# A nanobody against a zinc finger CGNR domain-containing protein

Our target is a zinc finger CGNR domain-containing protein from Actinomycetes.

Target sequence: MSNESIRLGWWWYPMDVLLDLLNSRPLINGEEQDALADPAEGRRWAREHGGDGSLAELTLLREARDALRDVARGKSSPAALGPLLEGVHQTPEITADGLRWTVVTPPHARLAVETVLAWAATEHNMPGRLRPCANDACQLFLLDRSRANRARWCSMAVCGNREKARRHYERTR

Starting nanobody, numbered sequentially along the chain: QVQLQESGGGLVQAGGSLRLSCAASGNISSLGIMGWYRQAPGKEREFVAAIFSFGLKIYADSVKGRFTISRDNAKNTVYLQMNSLKPEDTAVYYCASISYGYWGQGTQVTVSS

The predicted pose of the binder on its target:
Amino acid sequence: MSNESIRLGWWWYPMDVLLDLLNSRPLINGEEQDALADPAEGRRWAREHGGDGSLAELTLLREARDALRDVARGKSSPAALGPLLEGVHQTPEITADGLRWTVVTPPHARLAVETVLAWAATEHNMPGRLRPCANDACQLFLLDRSRANRARWCSMAVCGNREKARRHYERTR
Amino acid sequence: QVQLQESGGGLVQAGGSLRLSCAASGNISSLGIMGWYRQAPGKEREFVAAIFSFGLKIYADSVKGRFTISRDNAKNTVYLQMNSLKPEDTAVYYCASISYGYWGQGTQVTVSS
């Protein structure tokens, strides 16, 4: 990656939006939930995360989410994210604060594109820290920001009682 | 790094109520999925409640109907309202950012019969 990509990495993209998007489709007691399935609720979700709340944006967010979830689980190559970046480029601007590189996206695509870029920045700047839950029956992701990179969460405790014994290593923080 | 600080624990009679708070400080962004866990002496830490950023709330069966989790995103604070407390609720209660792997230090809740 170029140094410009690093400058635009996790510092400039909403890492919290990425993680909230990945976790917008949890599996609770064997039943899939989806915060983005109902259009009114999904558009509200998008607005609460800084989007424009359009239906076109919501469609792109669903696509980005599902592709990112597959990639983060190792079920797809990162190359599967490429189509989500179609029409995206960087443009230099001279501002009152000096040179600034601005990411330009197709209409309504900004939030979805920013989550894909946040993922890329995470993988580059914090390798190994974005992980799916160790329990295959759980559909949640964590971003381990601890200094030691040792957090291993069992998200099934969130979704039920199936993994209540597995997290003894959590005590080594 | 983010710090999570629990407060509101203490000693209470069976049938009583307590409200726990968990305030986040430090280099704060969204905390993602927030939760409460508890650990009684000699037992493993167990899940109590969680709240997703979009408002979905999940409770352990043992506390459903008695405990309510809530969050105030503007204050980066999560709450656990505990009603109809029982002696078996006695434990150290921990706040966690489930999404990011942050844990609080814990607050003691003791329910006397």

Whenever I describe a structure or an effect on binding, I mean a computational prediction rather than a measurement.

## CDR3 and its neighbours, around target L19 and L143

We begin with S99→Q/G101→D, and this design is predicted to perform like its parent, the starting nanobody. Both mutations sit in CDR3. Glutamine keeps serine's contact with target L19 and its backbone hydrogen bond to target L143, and adds a hydrogen bond to target N23. Where glycine only grazes target W153, aspartate bonds to target S155. Perhaps these new bonds merely repay the cost of taking polar groups out of water. We keep the parent.

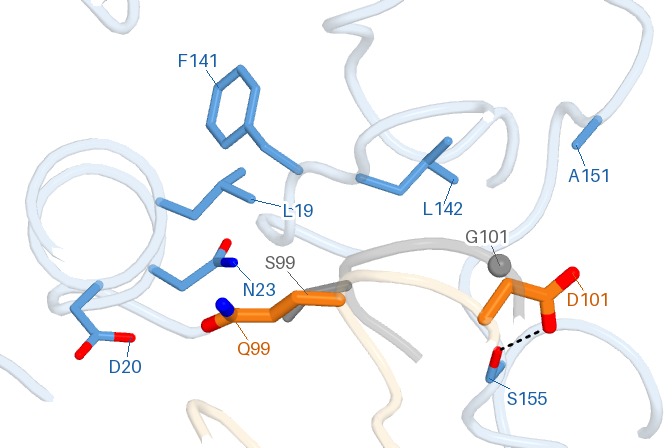
Here is S99→Q/G101→D, with old side chains in gray, new ones in orange, and target residues, including L19, N23 and S155, in blue. Throughout, dashed lines are the polar contacts of just the one model drawn; the description keeps to bonds found in a majority of the models.

The predicted affinity conferred by F54→Y/Y100→F trails the parent's by a wide margin. In CDR2, residue 54 gains a hydroxyl and trades target S24 and P26 for W45. In CDR3, residue 100 loses its hydroxyl and its packing against target L143 and R145, leaning toward D16 as the binder shifts. Both positions stay aromatic, so rings alone seem insufficient, though we cannot apportion the loss.

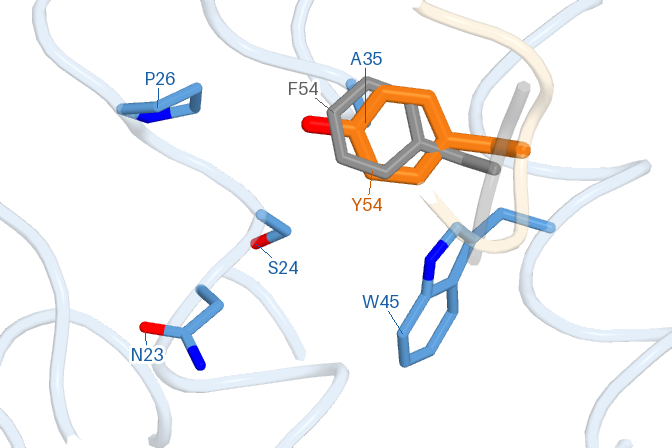
This view shows F54→Y beside target S24, P26, A35 and W45.

L56→Y/Y100→S is worth a look, because it is predicted to impair binding. The CDR2 leucine rests against target I28, whereas tyrosine finds no lasting partner. Serine at 100 makes a backbone hydrogen bond to target R145 but gives up the ring's packing against target L19, L143 and R145. The binder shifts, and lost nonpolar contact at either site could explain the decline.

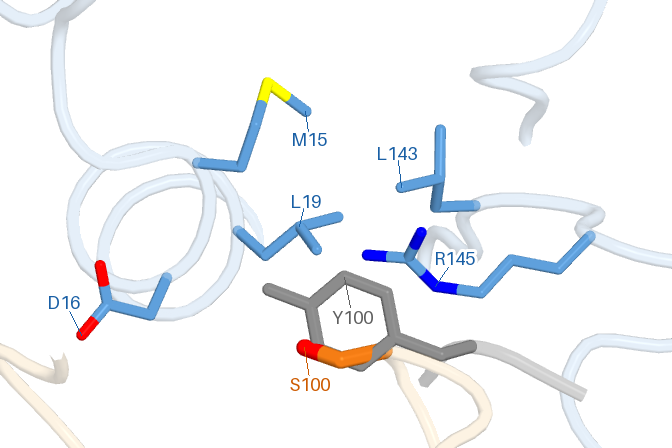
We see Y100→S with target L19, L143 and R145.

With G32→Y/Y100→H, the modelled grip on the target loosens. The CDR1 glycine hardly meets target D20, while tyrosine lies against target D20 and N23 and bonds to W45. Histidine bonds to target D16 and D20 but leaves L143. Meanwhile the binder moves, and its S30, I33 and F54 each give up contact, which may outweigh the additions.

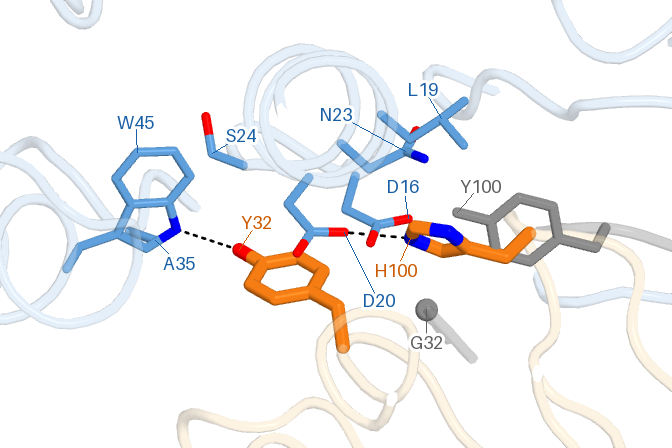
G32→Y/Y100→H appears among target D16, L19, D20, N23 and W45.

If S99→T is engineered into this binder, the target is expected to find it a tighter partner. Threonine keeps the same contact with target L19 and the same backbone bond to L143, and over in CDR1, binder S29 picks up target N3. The local contacts don't explain the gain, but threonine's branched side chain favors an extended backbone and might steady the pairing with the target's strand. This design becomes the parent.

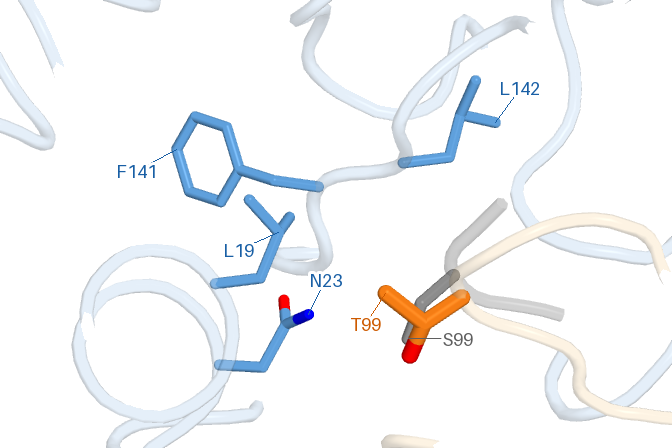
Here S99→T is drawn with target L19, N23, F141 and L142.

## CDR2 and CDR3, across the target's loops and strand

S29→H/F52→W likely disfavors complex formation, and the predicted loss is large. In the parent, CDR1's S29 touches target N3 and E4 and bonds to the E4 backbone; histidine only brushes target Y13 and D16. In CDR2, tryptophan gains a hydrogen bond to the backbone of target N23 but loses phenylalanine's contact with target I28. The binder also shifts, and this pair cannot tell us which mutation is responsible.

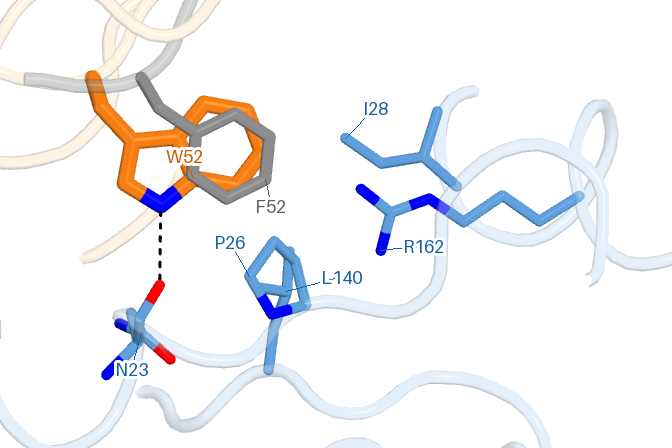
This is F52→W near target N23, P26, I28 and L140.

We assess I58→E/I98→V, and the design is predicted to underperform the parent. In CDR2, glutamate stays against target I28 but exchanges target V158 for M156. In CDR3, valine also meets target M156, where isoleucine only skims C154. Framework Y37 gains a bond to the backbone of target S155, while binder S29 loses target N3. One plausible cost is placing a charge among nonpolar side chains.

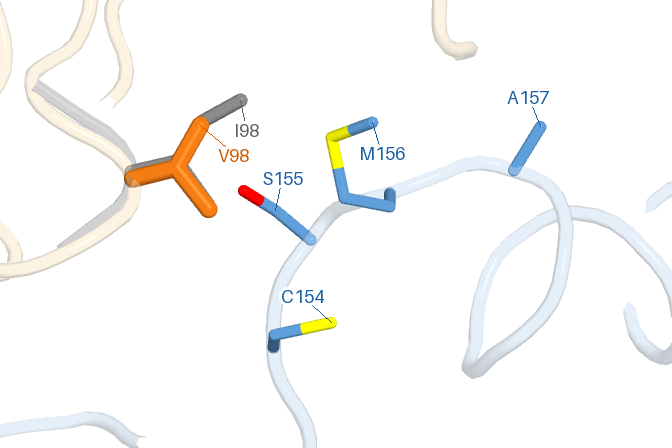
I98→V is shown alongside target C154, S155, M156 and A157.

The computed affinity of I28→V/T99→H falls far below the parent's. The binder's residue 28, in CDR1, has no stable contact before or after, so suspicion falls on 99. Histidine preserves the backbone bond to target L143 but leaves L19 for target L140, F141, L142 and C154. Next door, binder Y100 loses its packing against target L143, suggesting that the added ring disturbs how CDR3 sits.

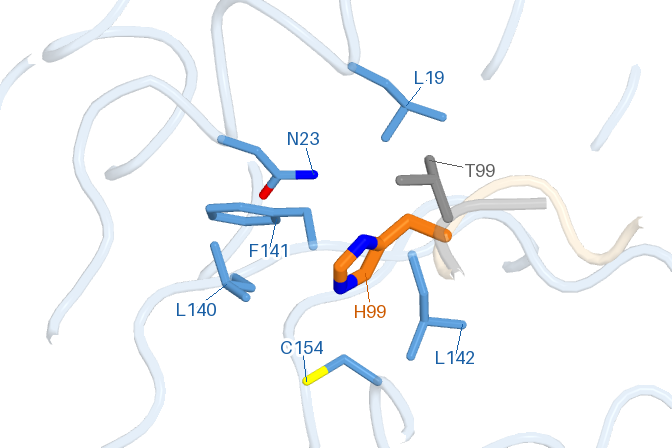
We see T99→H amid target L19, L140, F141, L142 and C154.

T99→D/Y100→H deserves a look, because it leaves predicted binding about where it is. Aspartate gives up target L19 and bonds to N23, but lies near the like charge of target D20. Histidine keeps target L19, exchanges L143 for D16, and makes a backbone hydrogen bond to target R145. Gains and losses may simply cancel. The S99→T design remains our parent.

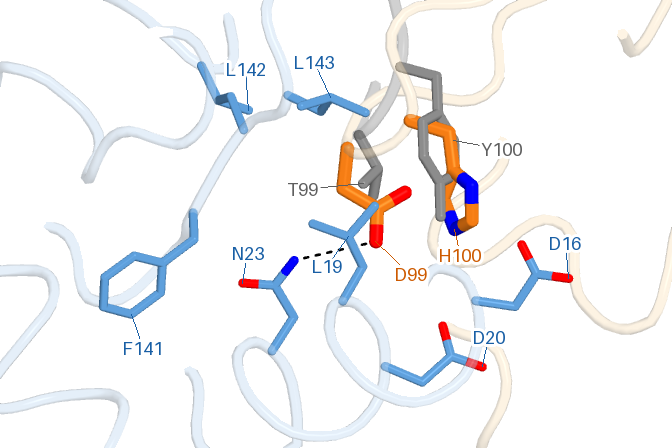
Here is T99→D/Y100→H with target D16, L19, D20, N23 and L143.

The predicted grip of the F52→W/F54→W variant tightens. Both larger rings sit in CDR2. Binder W52 keeps target P26, lets go of I28 and L140, and bonds to the backbone of target N23, something an indole NH can do and phenylalanine cannot. Binder W54 retains target S24 and A35 and trades P26 for D20 and W45 as the binder resettles.

Notice that F52→W also appears in the unfavorable pair with S29→H. Its companion evidently matters, and neither tryptophan is tested alone. We carry both forward, together with T99.

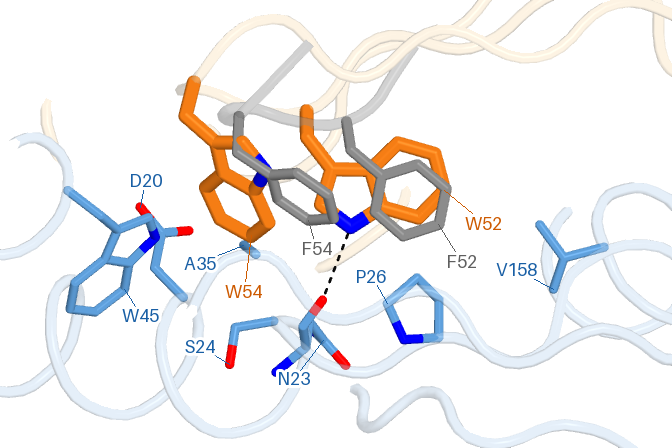
This view places F52→W/F54→W beside target D20, N23, S24, P26, A35 and W45.

## CDR3 and the patch around target R145

If we put Y100→V into this parent, the target is expected to find it a looser partner. Here we can read one mutation by itself. Tyrosine spans target L19, L143 and R145, while valine reaches only R145. The binder shifts, and its T99 loses target L19 too. Being hydrophobic is apparently insufficient here; the patch seems to reward the reach and flat face of the ring.

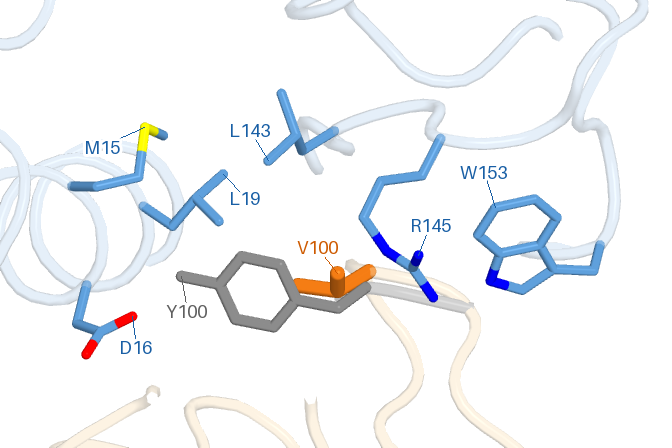
Y100→V appears with target L19, L143, R145 and W153.

T99→R/Y100→K likely leaves complex formation about unaffected, according to the prediction. But the binder now docks differently. Arginine lies against target G87 and H89, lysine has no settled partner, and the old contacts of these positions with target L19, L143 and R145 are gone. We therefore cannot conclude that the original site accepts positive charges, and we keep the parent.

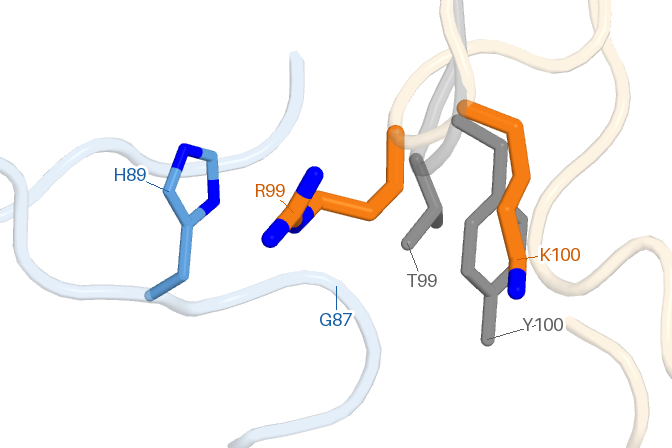
T99→R/Y100→K is shown with target G87 and H89, with the old binder laid onto the new pose.

When we assess T99→L/G101→Q, the design is predicted to underperform the parent by a long way. Leucine keeps the backbone bond to target L143 but moves from target L19 to N23 and L142. Glutamine, replacing a glycine without a regular partner, only grazes target L143. The binder shifts, and its I33 loses target N23. Added bulk in CDR3 may be the trouble, despite new CDR2 contacts with target M156.

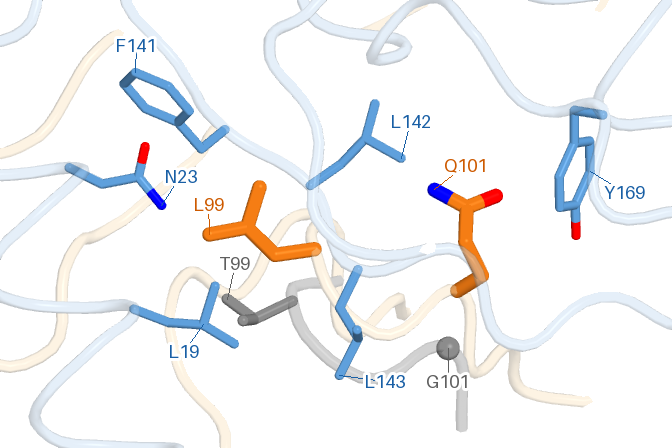
Here is T99→L/G101→Q among target L19, N23, L142 and L143.

The affinity predicted for L56→F/Y100→N lags far behind the parent's. As the binder shifts, residue 56 in CDR2 leaves target I28 for A35. Asparagine at 100 bonds to target R145 but replaces none of tyrosine's packing. This echoes L56→Y/Y100→S: an aromatic at 56 with a small polar residue at 100 again sacrifices nonpolar contacts that seem to matter.

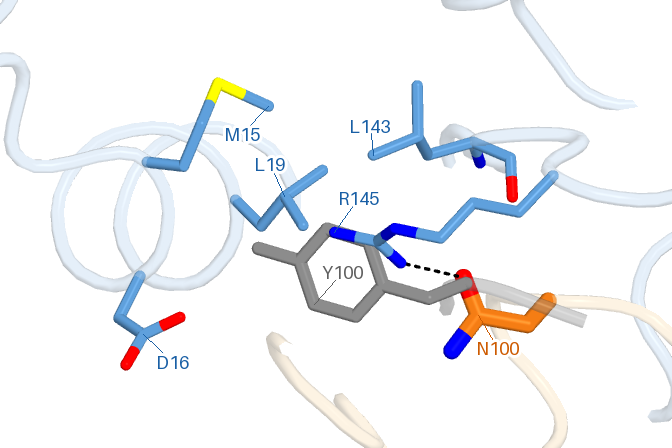
We see Y100→N next to target L19, L143 and R145.

## Target D20 and the end of CDR3

G32→R/Y102→E is worth a look, because it sharply impairs predicted binding. In CDR1, arginine forms salt bridges with target D16 and D20, where glycine scarcely reaches D20. In CDR3, however, tyrosine's contact with target R145 disappears, and glutamate finds no steady partner despite its complementary charge. The binder shifts as well. Surface salt bridges compete with water and may not repay lost packing, although either mutation could be at fault.

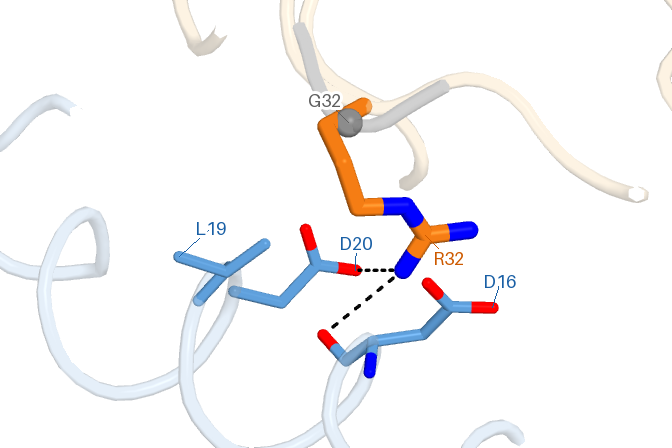
This is G32→R with target D16, L19 and D20.

With S53→T/Y102→F, the modelled grip on the target tightens. In CDR2, threonine keeps serine's hydrogen bond to target D20 and, with its extra methyl group, also nestles against that residue. Phenylalanine at 102 preserves the contact with target R145, suggesting that the ring is what this contact needs. The binder adjusts, and its Y100 gains a backbone-to-backbone bond with target R145. The credit belongs to the pair, and we keep both.

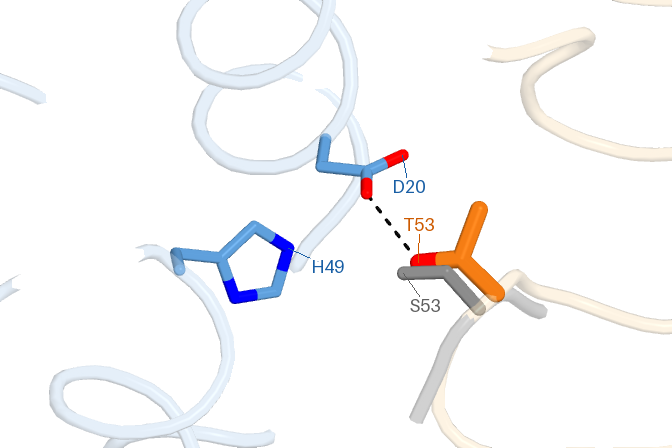
S53→T is drawn beside target D20 and H49.

## The whole interface

That gives us the best design overall, F52→W/S53→T/F54→W/S99→T/Y102→F. It is predicted to bind far better than the starting nanobody, and its interface is modelled with confidence.

Final sequence: QVQLQESGGGLVQAGGSLRLSCAASGNISSLGIMGWYRQAPGKEREFVAAIWTWGLKIYADSVKGRFTISRDNAKNTVYLQMNSLKPEDTAVYYCASITYGFWGQGTQVTVSS

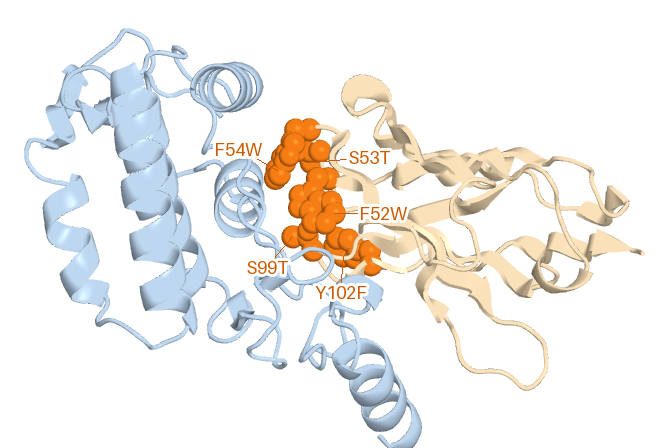
The whole final complex shows the target in pale blue and the binder in pale orange, with side chains that differ from the start as orange spheres.

So what does this target want from a binder? In CDR3, the predictions favor a compact threonine at 99, touching target L19 while its backbone pairs with target L143. They favor tyrosine at 100, spread across target L19, L143 and R145, and an aromatic ring at 102 against target R145. Our evidence is cleanest at 99 and 100, where single mutations isolate the effect.

In CDR2, they favor tryptophans together at 52 and 54, the first bonding to the backbone of target N23 and the second covering target D20, S24, A35 and W45. Between them, a small hydroxyl-bearing residue at 53 bonds to target D20. Aliphatic side chains remain at 56 and 58 against target I28, and binder I33, Y37 and F47 supply supporting contacts.

As for what to avoid, the predictions go against small replacements at 100, and against designs with histidine or leucine at 99, aromatics at 56, bulky residues at 32, or glutamate at 58 or 102, though those all come from paired mutations. Extra hydrogen bonds and salt bridges are no guarantee of a gain. The predictions favor mutations that add to the fit while preserving CDR3's backbone pairing and aromatic packing.